The target was a PDZ domain of human Na(+)/H(+) exchange regulatory cofactor NHE-RF3: ECKLSKQEGQNYGFFLRIEKDTEGHLVRVVEKCSPAEKAGLQDGDRVLRINGVFVDKEEHMQVVDLVRKSGNSVTLLVLDGD

The starting binder was an antibody Fv: VH: QVQLVQSGAEVKKPGASVKVSCKAFGYTFIFRFFHWVRQAPGQGLEWVGWISFADDATNYAQKFQGRVTMTRDTSISTAYMELSRLRSDDTAVYYCARLIDLEFAFGIWGQGTMVTVSS VL: DIQMTQSPSSVSASVGDRVTIACRASESIIEYLNWYQQRPGKAPQLLIYAASDLQSGVPSRFSGSGSGTDFTLTINSLQPEDFATYYCQQDDGYPWTFGGGTKLEIK

This is the structural model for those sequences.
């Protein structure tokens, strides 16, 4: 479980992708010294829950919306890649 | 609110180098990529590459590898792109741009810097 | 490199018209396609990301659709301020590449 916190107007410093031959929502490109890195998020992590809500089978835009609606803090439950 | 302001137009001769600056206002740089995109007169857009403000990591389009150097100065919130061994087909407007959160899309652009390479 | 082909290269239309611009990728880019508007003498501005998601502040008359290789940008009820050149851009694989542009002229 990764708890991300940022200031208003900042980015969390990670990106979400669905990739062609893999399932789920993958974390891509975690910026160094970002809120995402400080929370322990890693490239390749699969996002299962956002603030307790199961998202593994949701569409990309719905998952992004959930992160954005959380304001300046969000809790992600992730699985390490592999 | 967040704004990117670039350095002024440059006129250079073939073989010279140019260094374009991009100063950011309204946010910190530590968490963000800066991308550079160019546009030749009357032509479309071409991605040059990016620099990470967090750690100086770079990614250049192969076409520019060996001629482009991107740097940053976090103390003044400024990214730089230097292009060396200029040719006439490097004449273009050079834009800096930043991604929106969570997505690889350019949501914020600088005003552009015209670089003219002429003999 | 992933090549992006836009059509038409230019289109002329009247205020109130519905305009559709096509963008085709040389290989599947899933839904990783962005649309930009560029007014003469100005920097590009983001309209649509992830094929169909509207950027904040963009009027709802703009919409995007498509996945895989075939994408469209639609402008419903064209307004005078929509005179511009429109570019698609893929962010699925480096180098990121843009379509050649579609110039929209208002009659």
């Amino acid at each position: 479980e990764c708890k991300l916190s940022k200031q208003e107007g900042q980015n969390y410093g990670f990106f979400l992708r669905i990739e062609k031959d893999t399932e789920g929502h993958l974390v891509r490109v975690v910026e160094k010294c970002s809120p995402a890195e400080k929370a322990g998020l890693q490239d390749g992590d699969r996002v299962l829950r956002i603030n307790g809500v199961f998202v593994d089978k949701e569409e990309h835009m719905q998952v992004v919306d959930l992160v954005r609606k959380s304001g300046n803090s969000v809790t992600l439950l992730v699985l390490d890649g592999d | 609110q967040v704004q990117l302001v670039q350095s002024g137009a440059e006129v250079k001769k073939p073989g010279a180098s140019v260094k374009v600056s991009c100063k950011a206002f309204g946010y910190t740089f530590i968490f963000r990529f800066f991308h550079w995109v160019r546009q030749a007169p009357g032509q479309g857009l071409e991605w040059v590459g990016w620099i990470s403000f967090a750690d100086d990591a770079t990614n250049y389009a192969q076409k520019f590898q060996g001629r482009v150097t991107m740097t940053r100065d976090t103390s003044i919130s400024t990214a730089y792109m230097e292009l060396s061994r200029l040719r006439s087909d490097d004449t273009a407007v050079y834009y800096c741009a930043r991604l929106i959160d969570l997505e690889f899309a350019f949501g914020i652009w600088g005003q552009g810097t015209m670089v003219t390479v002429s003999s | 490199d992933i090549q992006m082909t836009q059509s038409p290269s230019s289109v002329s239309a009247s205020v109130g018209d519905r305009v559709t611009i096509a963008c085709r990728a040389s290989e599947s880019i899933i839904e990783y396609l962005n649309w930009y508007q560029q007014r003469p003498g100005k920097a590009p501005q983001l309209l649509i990301y992830a094929a169909s998601d509207l950027q904040s502040g963009v009027p709802s008359r703009f919409s995007g659709s498509g996945s895989g290789t075939d994408f469209t940008l639609t402008i419903n009820s064209l307004q005078p301020e929509d005179f511009a050149t429109y570019y698609c851009q893929q962010d699925d694989g480096y180098p990121w590449t843009f379509g050649g542009g579609t110039k929209l002229e208002i009659k």

Numbering runs sequentially along each chain. Binder residues always carry VH or VL, and unprefixed residues belong to the target. Every structure and binding effect described here was computed, not measured.

At the center of the site, VH Leu102 in CDR-H3 lay against the target's hydrophobic Phe14, Val64 and Val67 and hydrogen-bonded to Leu16, backbone to backbone. VH Leu99 and VH Phe104 covered Phe15. The other VH loops faced the regions around Asn11 and Glu31, while VL Asp91 and VL Asp92 formed salt bridges with Arg17. Each candidate was made from the best design so far, called the template.

The first candidate had aspartate in place of VH Thr28, phenylalanine in place of VH Arg32 and methionine in place of VH Glu103. The threonine had grazed Gln10, the arginine had rested on Asn11, and the glutamate had hydrogen-bonded to His60. This variant was predicted to bind better and became the template. VH Met103 lay against Met61 and Val64, VH Phe32 met Glu31, and VH Asp28 found no lasting partner. VL Tyr49 and VL Ala50 also closed on Met61. Covering that hydrophobic helix face plausibly helped, though no substitution was tested alone.

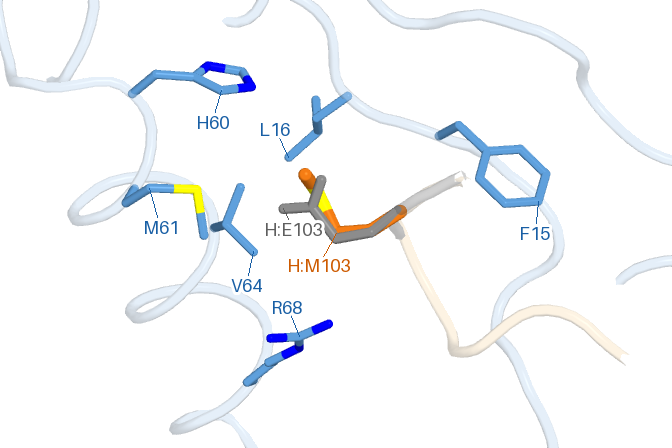
Methionine (orange) in place of VH Glu103 (gray), with target residues including His60, Met61 and Val64 in blue. Dashes in these pictures mark polar contacts in a single prediction; some don't hold up in repeat predictions, and the text doesn't count them.

Next came glutamate in place of VH Asp101, which touched Asn11, Tyr12 and Arg68, and aspartate in place of VL Ser28, which had no stable contact. The pair likely favored complex formation slightly and was carried forward. VH Glu101 kept the old contacts and added a salt bridge to Lys6, probably through its extra reach, while VL Asp28 paired with Lys20. Either charge pair could have contributed.

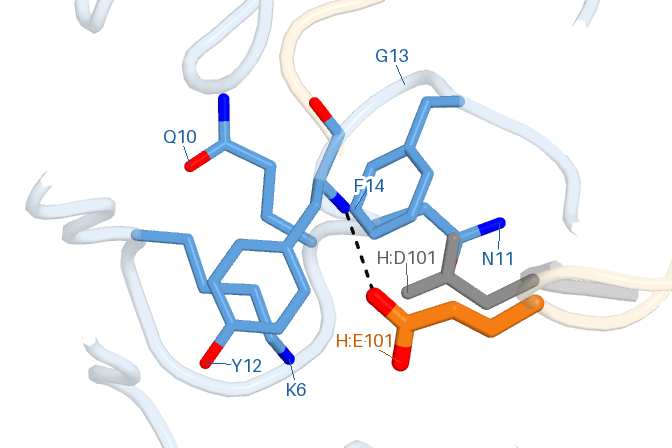
Glutamate in place of VH Asp101, with Lys6, Asn11 and Tyr12.

Histidine in place of VH Phe33, which rested on Val29 and Glu31, was combined with leucine in place of VH Glu101, the partner of Lys6. In this variant, the predicted interaction was weakened, so the template stayed. The histidine only brushed its neighbors, and the leucine lost both the salt bridge and the hydrogen bond to the Tyr12 backbone. A hydrocarbon side chain can make neither, which may explain the decline.

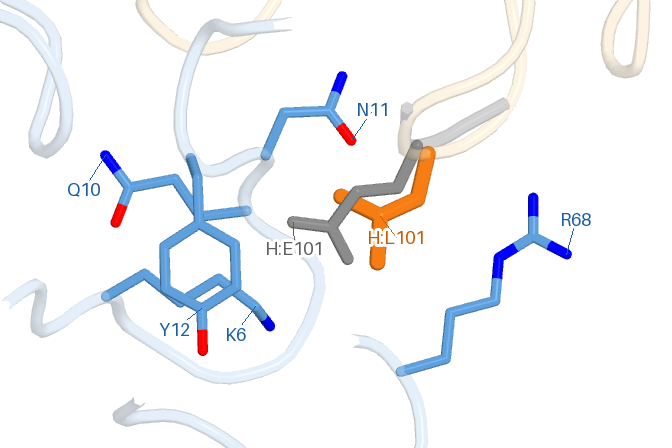
Leucine in place of VH Glu101, with Lys6, Asn11 and Tyr12.

Another candidate carried asparagine in place of both VH Phe33, on Val29 and Glu31, and VH Arg98, which skimmed Asn11. Following these substitutions, modelled binding was essentially unaltered, and neither was kept. VH Asn33 hydrogen-bonded to Glu31 through its own backbone, and VH Asn98 made no lasting contact. Neither original side chain seemed essential.

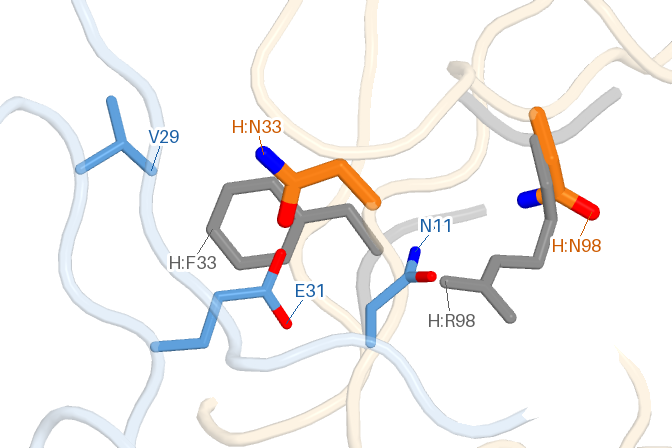
Asparagine in place of VH Phe33 and VH Arg98, with Asn11, Val29 and Glu31.

Serine was then put in place of VH Tyr27, which lay on Gly9, and leucine in place of VH Ile100, which grazed Asn11, Phe15 and Arg68. Of template and variant, neither was the better predicted binder, and the template stood. The serine lost Gly9 and the leucine remained peripheral, but VH Phe29 reached Gln7, perhaps compensating.

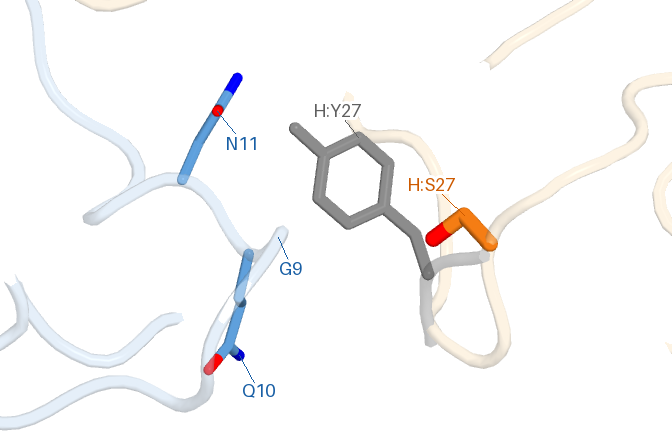
Serine in place of VH Tyr27, with Gly9, Gln10 and Asn11.

The next candidate had phenylalanine in place of VH Asp55, the CDR-H2 residue against Lys32, and tyrosine in place of VH Glu101, which bridged to Lys6. It was expected to bind far less tightly and was dropped. The complex could not be modelled reliably, so no contacts explain the result. Trading two acids near lysines for bulky rings may have harmed both charge pairing and fit.

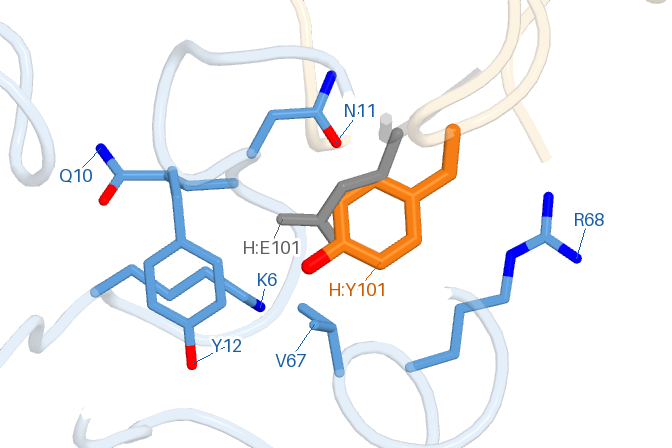
Tyrosine in place of VH Glu101, with Lys6, Tyr12 and Arg68.

Arginine returned in place of VH Phe32, which in this template touched Gln10 and Asn11, alongside serine in place of VH Asp55, beside Lys32. The variant was predicted to bind worse and was set aside. Although the arginine hydrogen-bonded to Asn11, the serine nearly lost Lys32, and VH Tyr27 left Gly9. New hydrogen bonds apparently did not make up for removing the ring, the acid or both.

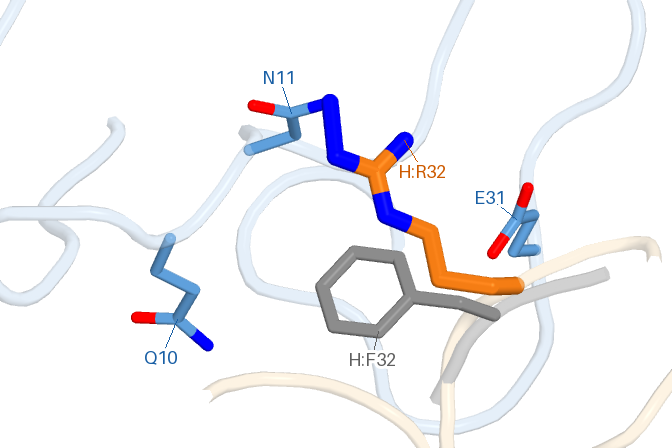
Arginine in place of VH Phe32, with Gln10, Asn11 and Glu31.

Proline in place of VH Phe104, which covered Phe15 and Arg17, came with serine in place of VL Asp28, the partner of Lys20. Together they likely disfavored complex formation strongly, and both were discarded. Proline still met the same residues, but the Lys20 salt bridge vanished, and VH Met103 and VL Tyr49 came away from Met61. Proline restricts the backbone and may have distorted CDR-H3, loosening contacts beyond its own.

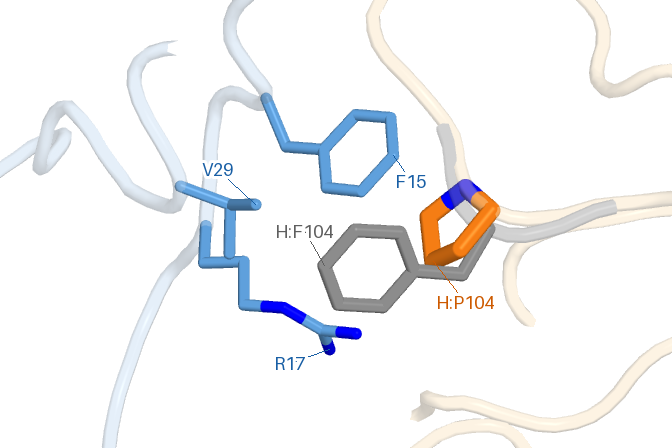
Proline in place of VH Phe104, with Phe15, Arg17 and Val29.

A single substitution followed: arginine in place of VH Met103, which sat on Met61 and Val64. The computed interaction was weakened, and methionine stayed. Arginine hydrogen-bonded to His60, as the original glutamate had, but gave up both hydrophobic contacts, and VL Tyr49 and VL Ala50 lost Met61 too. This isolated change suggested that nonpolar packing here was worth more than a bond to His60.

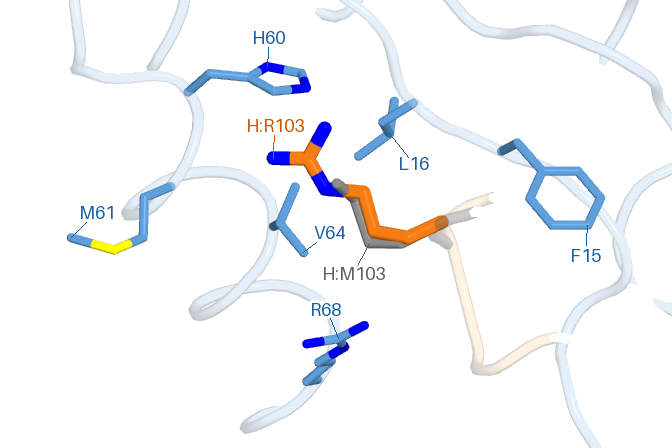
Arginine in place of VH Met103, with His60, Met61 and Val64.

Arginine in place of VH Phe33, on Val29 and Glu31, was paired with tyrosine in place of VH Phe104, on Phe15 and Arg17. Following these substitutions, predicted binding was slightly enhanced, giving a new template. VH Arg33 kept Val29 and formed a salt bridge with Glu31, while VH Tyr104 preserved the ring's contacts. The added charge pair may have helped, but its effect could not be separated from the tyrosine's.

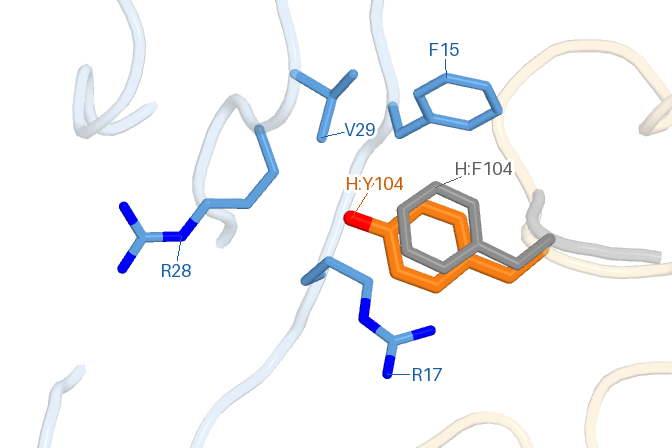
Tyrosine in place of VH Phe104, with Phe15, Arg17, Arg28 and Val29.

The next candidate combined tyrosine in place of VH Phe32, then touching Asn11, Gly13 and Glu31; leucine in place of VH Glu101, paired with Lys6; and valine in place of VH Met103, on Met61 and Val64. Of the two designs, the better predicted binder was the template, which was retained. The tyrosine added Gln10 and Ser34, but the leucine lost Lys6 and Tyr12, and the shorter valine reached only Val64. The CDR-H3 losses probably outweighed any gain.

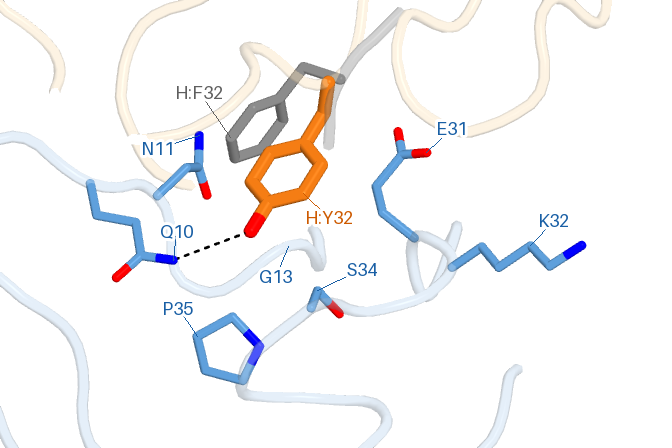
Tyrosine in place of VH Phe32, with Gln10, Asn11, Glu31 and Ser34.

Lysine in place of VH Phe31, which lay on Cys33, was tried with glutamine in place of VH Met103 and tyrosine in place of VL Ala50, both neighbors of Met61. This binder was expected to hold the target less tightly and was not kept. The lysine found no stable partner, and the glutamine turned to hydrogen-bond with His60. VL Tyr50 touched His60 and Met61, seemingly too little to replace the lost hydrophobic packing.

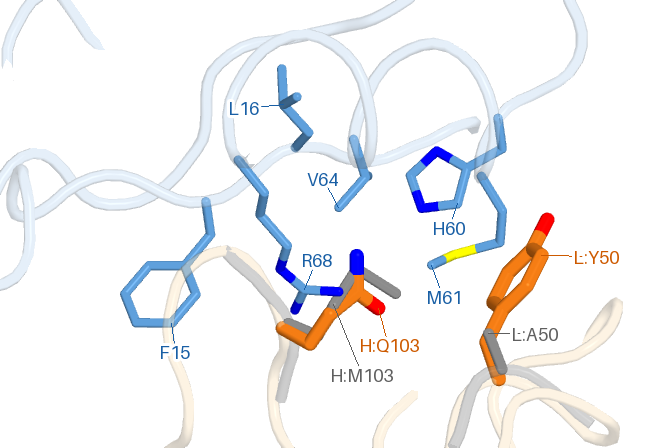
Glutamine in place of VH Met103 and tyrosine in place of VL Ala50, with His60, Met61 and Val64.

Another candidate had glutamine in place of VH Tyr27, on Gly9; asparagine in place of VH Phe32, on Asn11, Gly13 and Glu31; and glutamate in place of VH Asp55, on Lys32. It was predicted to bind far worse, leaving the template unchanged. The glutamine and glutamate kept their partners, but the asparagine made only glancing contacts. VH Glu101 also lost its salt bridge and VH Met103 left Met61, so the missing ring may have supported the neighboring CDR-H3.

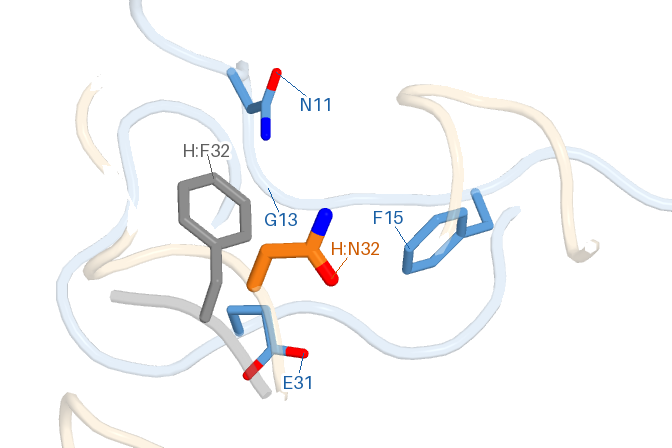
Asparagine in place of VH Phe32, with Asn11, Gly13, Phe15 and Glu31.

Isoleucine was then tried alone in place of VL Glu31, a CDR-L1 residue with no consistent target contact. It likely favored complex formation slightly and entered the template. VL Ile31 joined the group around Met61, while VH Phe31 gained Ser34 and VH Phe32 lost Gly13 and Glu31. Exchanging an unpaired charge for more nonpolar cover over Met61 was the probable benefit.

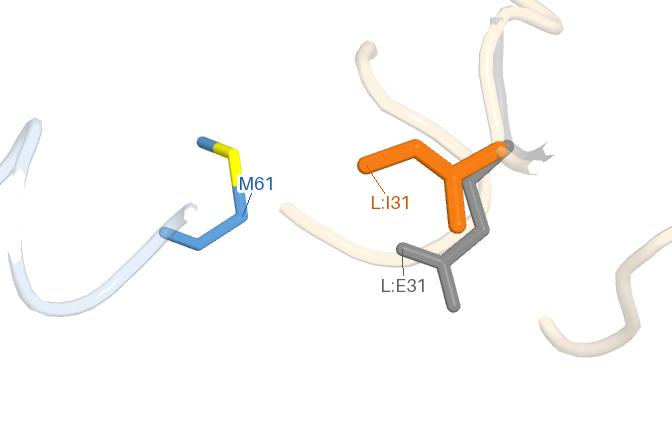
Isoleucine in place of VL Glu31, with Met61.

Next were arginine in place of VH Phe32, proline in place of VH Arg33 and alanine in place of VH Leu99, which had rested on Asn11, Val29 and Phe15, respectively. In this variant, the modelled interaction was greatly weakened, and the template stood. The arginine reached Asn11 and Phe15, but proline and alanine scarcely met the target, and the salt bridges from VH Glu101 to Lys6 and VL Asp91 to Arg17 disappeared. A constrained CDR-H1 and a gap over Phe15 may have unsettled the wider interface.

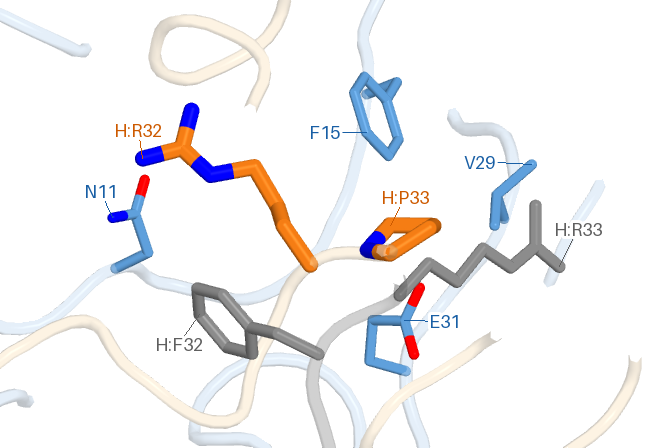
Arginine in place of VH Phe32 and proline in place of VH Arg33, with Asn11, Phe15, Val29 and Glu31.

Phenylalanine returned in place of VH Arg33, which by then touched only Val29, together with leucine in place of VL Ile30, beside Lys20. Following these substitutions, predicted binding was about the same, and neither was adopted. The phenylalanine covered Val29 and Glu31, and the leucine touched Glu19 and Lys20. Both positions appeared to accept alternatives.

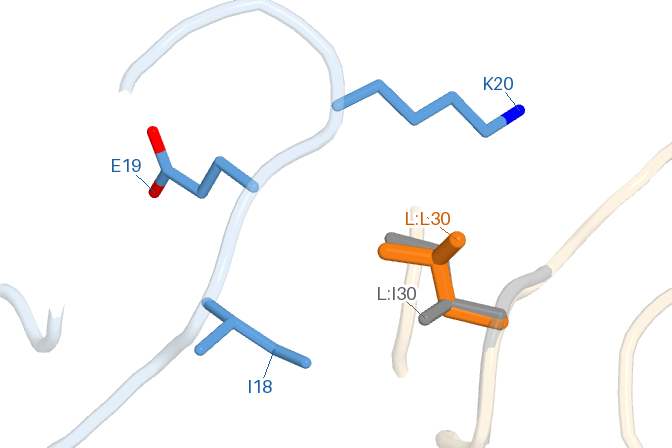
Leucine in place of VL Ile30, with Ile18, Glu19 and Lys20.

The best design overall was the template that had gained VL Ile31: VH: QVQLVQSGAEVKKPGASVKVSCKAFGYDFIFFRFHWVRQAPGQGLEWVGWISFADDATNYAQKFQGRVTMTRDTSISTAYMELSRLRSDDTAVYYCARLIELMYAFGIWGQGTMVTVSS VL: DIQMTQSPSSVSASVGDRVTIACRASEDIIIYLNWYQQRPGKAPQLLIYAASDLQSGVPSRFSGSGSGTDFTLTINSLQPEDFATYYCQQDDGYPWTFGGGTKLEIK

It also carried VH Asp28, VH Phe32, VH Arg33, VH Glu101, VH Met103, VH Tyr104 and VL Asp28. It was predicted to bind far better than the starting design, although confidence in its modelled interface was only moderate.

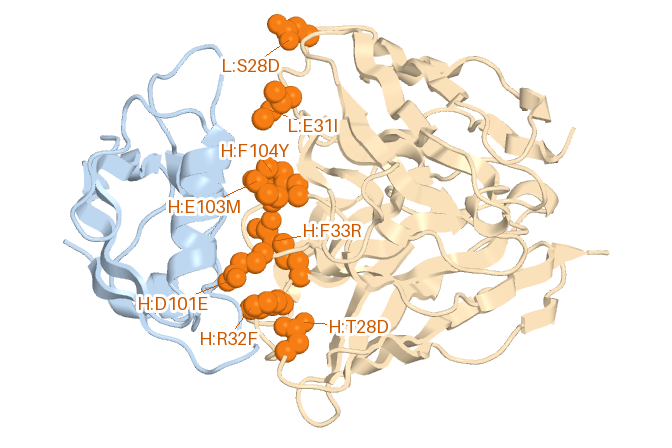
The whole final complex, with the target in pale blue, the binder in pale orange and side chains that differ from the start as orange spheres.

The predictions favored a hydrophobic center built on CDR-H3. VH Leu102, never varied, sat against Phe14, Val64 and Val67, while VH Leu99 and an aromatic ring at VH position 104 covered Phe15. Met61 and Val64 were best served by the long, nonpolar VH Met103, with VL Ile31 adding cover over Met61. Around this center, the favored designs had phenylalanines at VH positions 31 and 32 and acids facing the target's basic residues: VH Glu101 at Lys6, VH Asp55 at Lys32, VL Asp28 at Lys20 and VL Asp91 at Arg17. VH position 33 was more permissive.

The clearest thing to avoid was a charged or polar side chain at VH position 103, even one that bonded to His60. On the evidence of combined substitutions only, the predictions also disfavored removing the acid at VH position 55 or 101, losing the ring at VH position 32, and placing proline at VH position 33 or 104.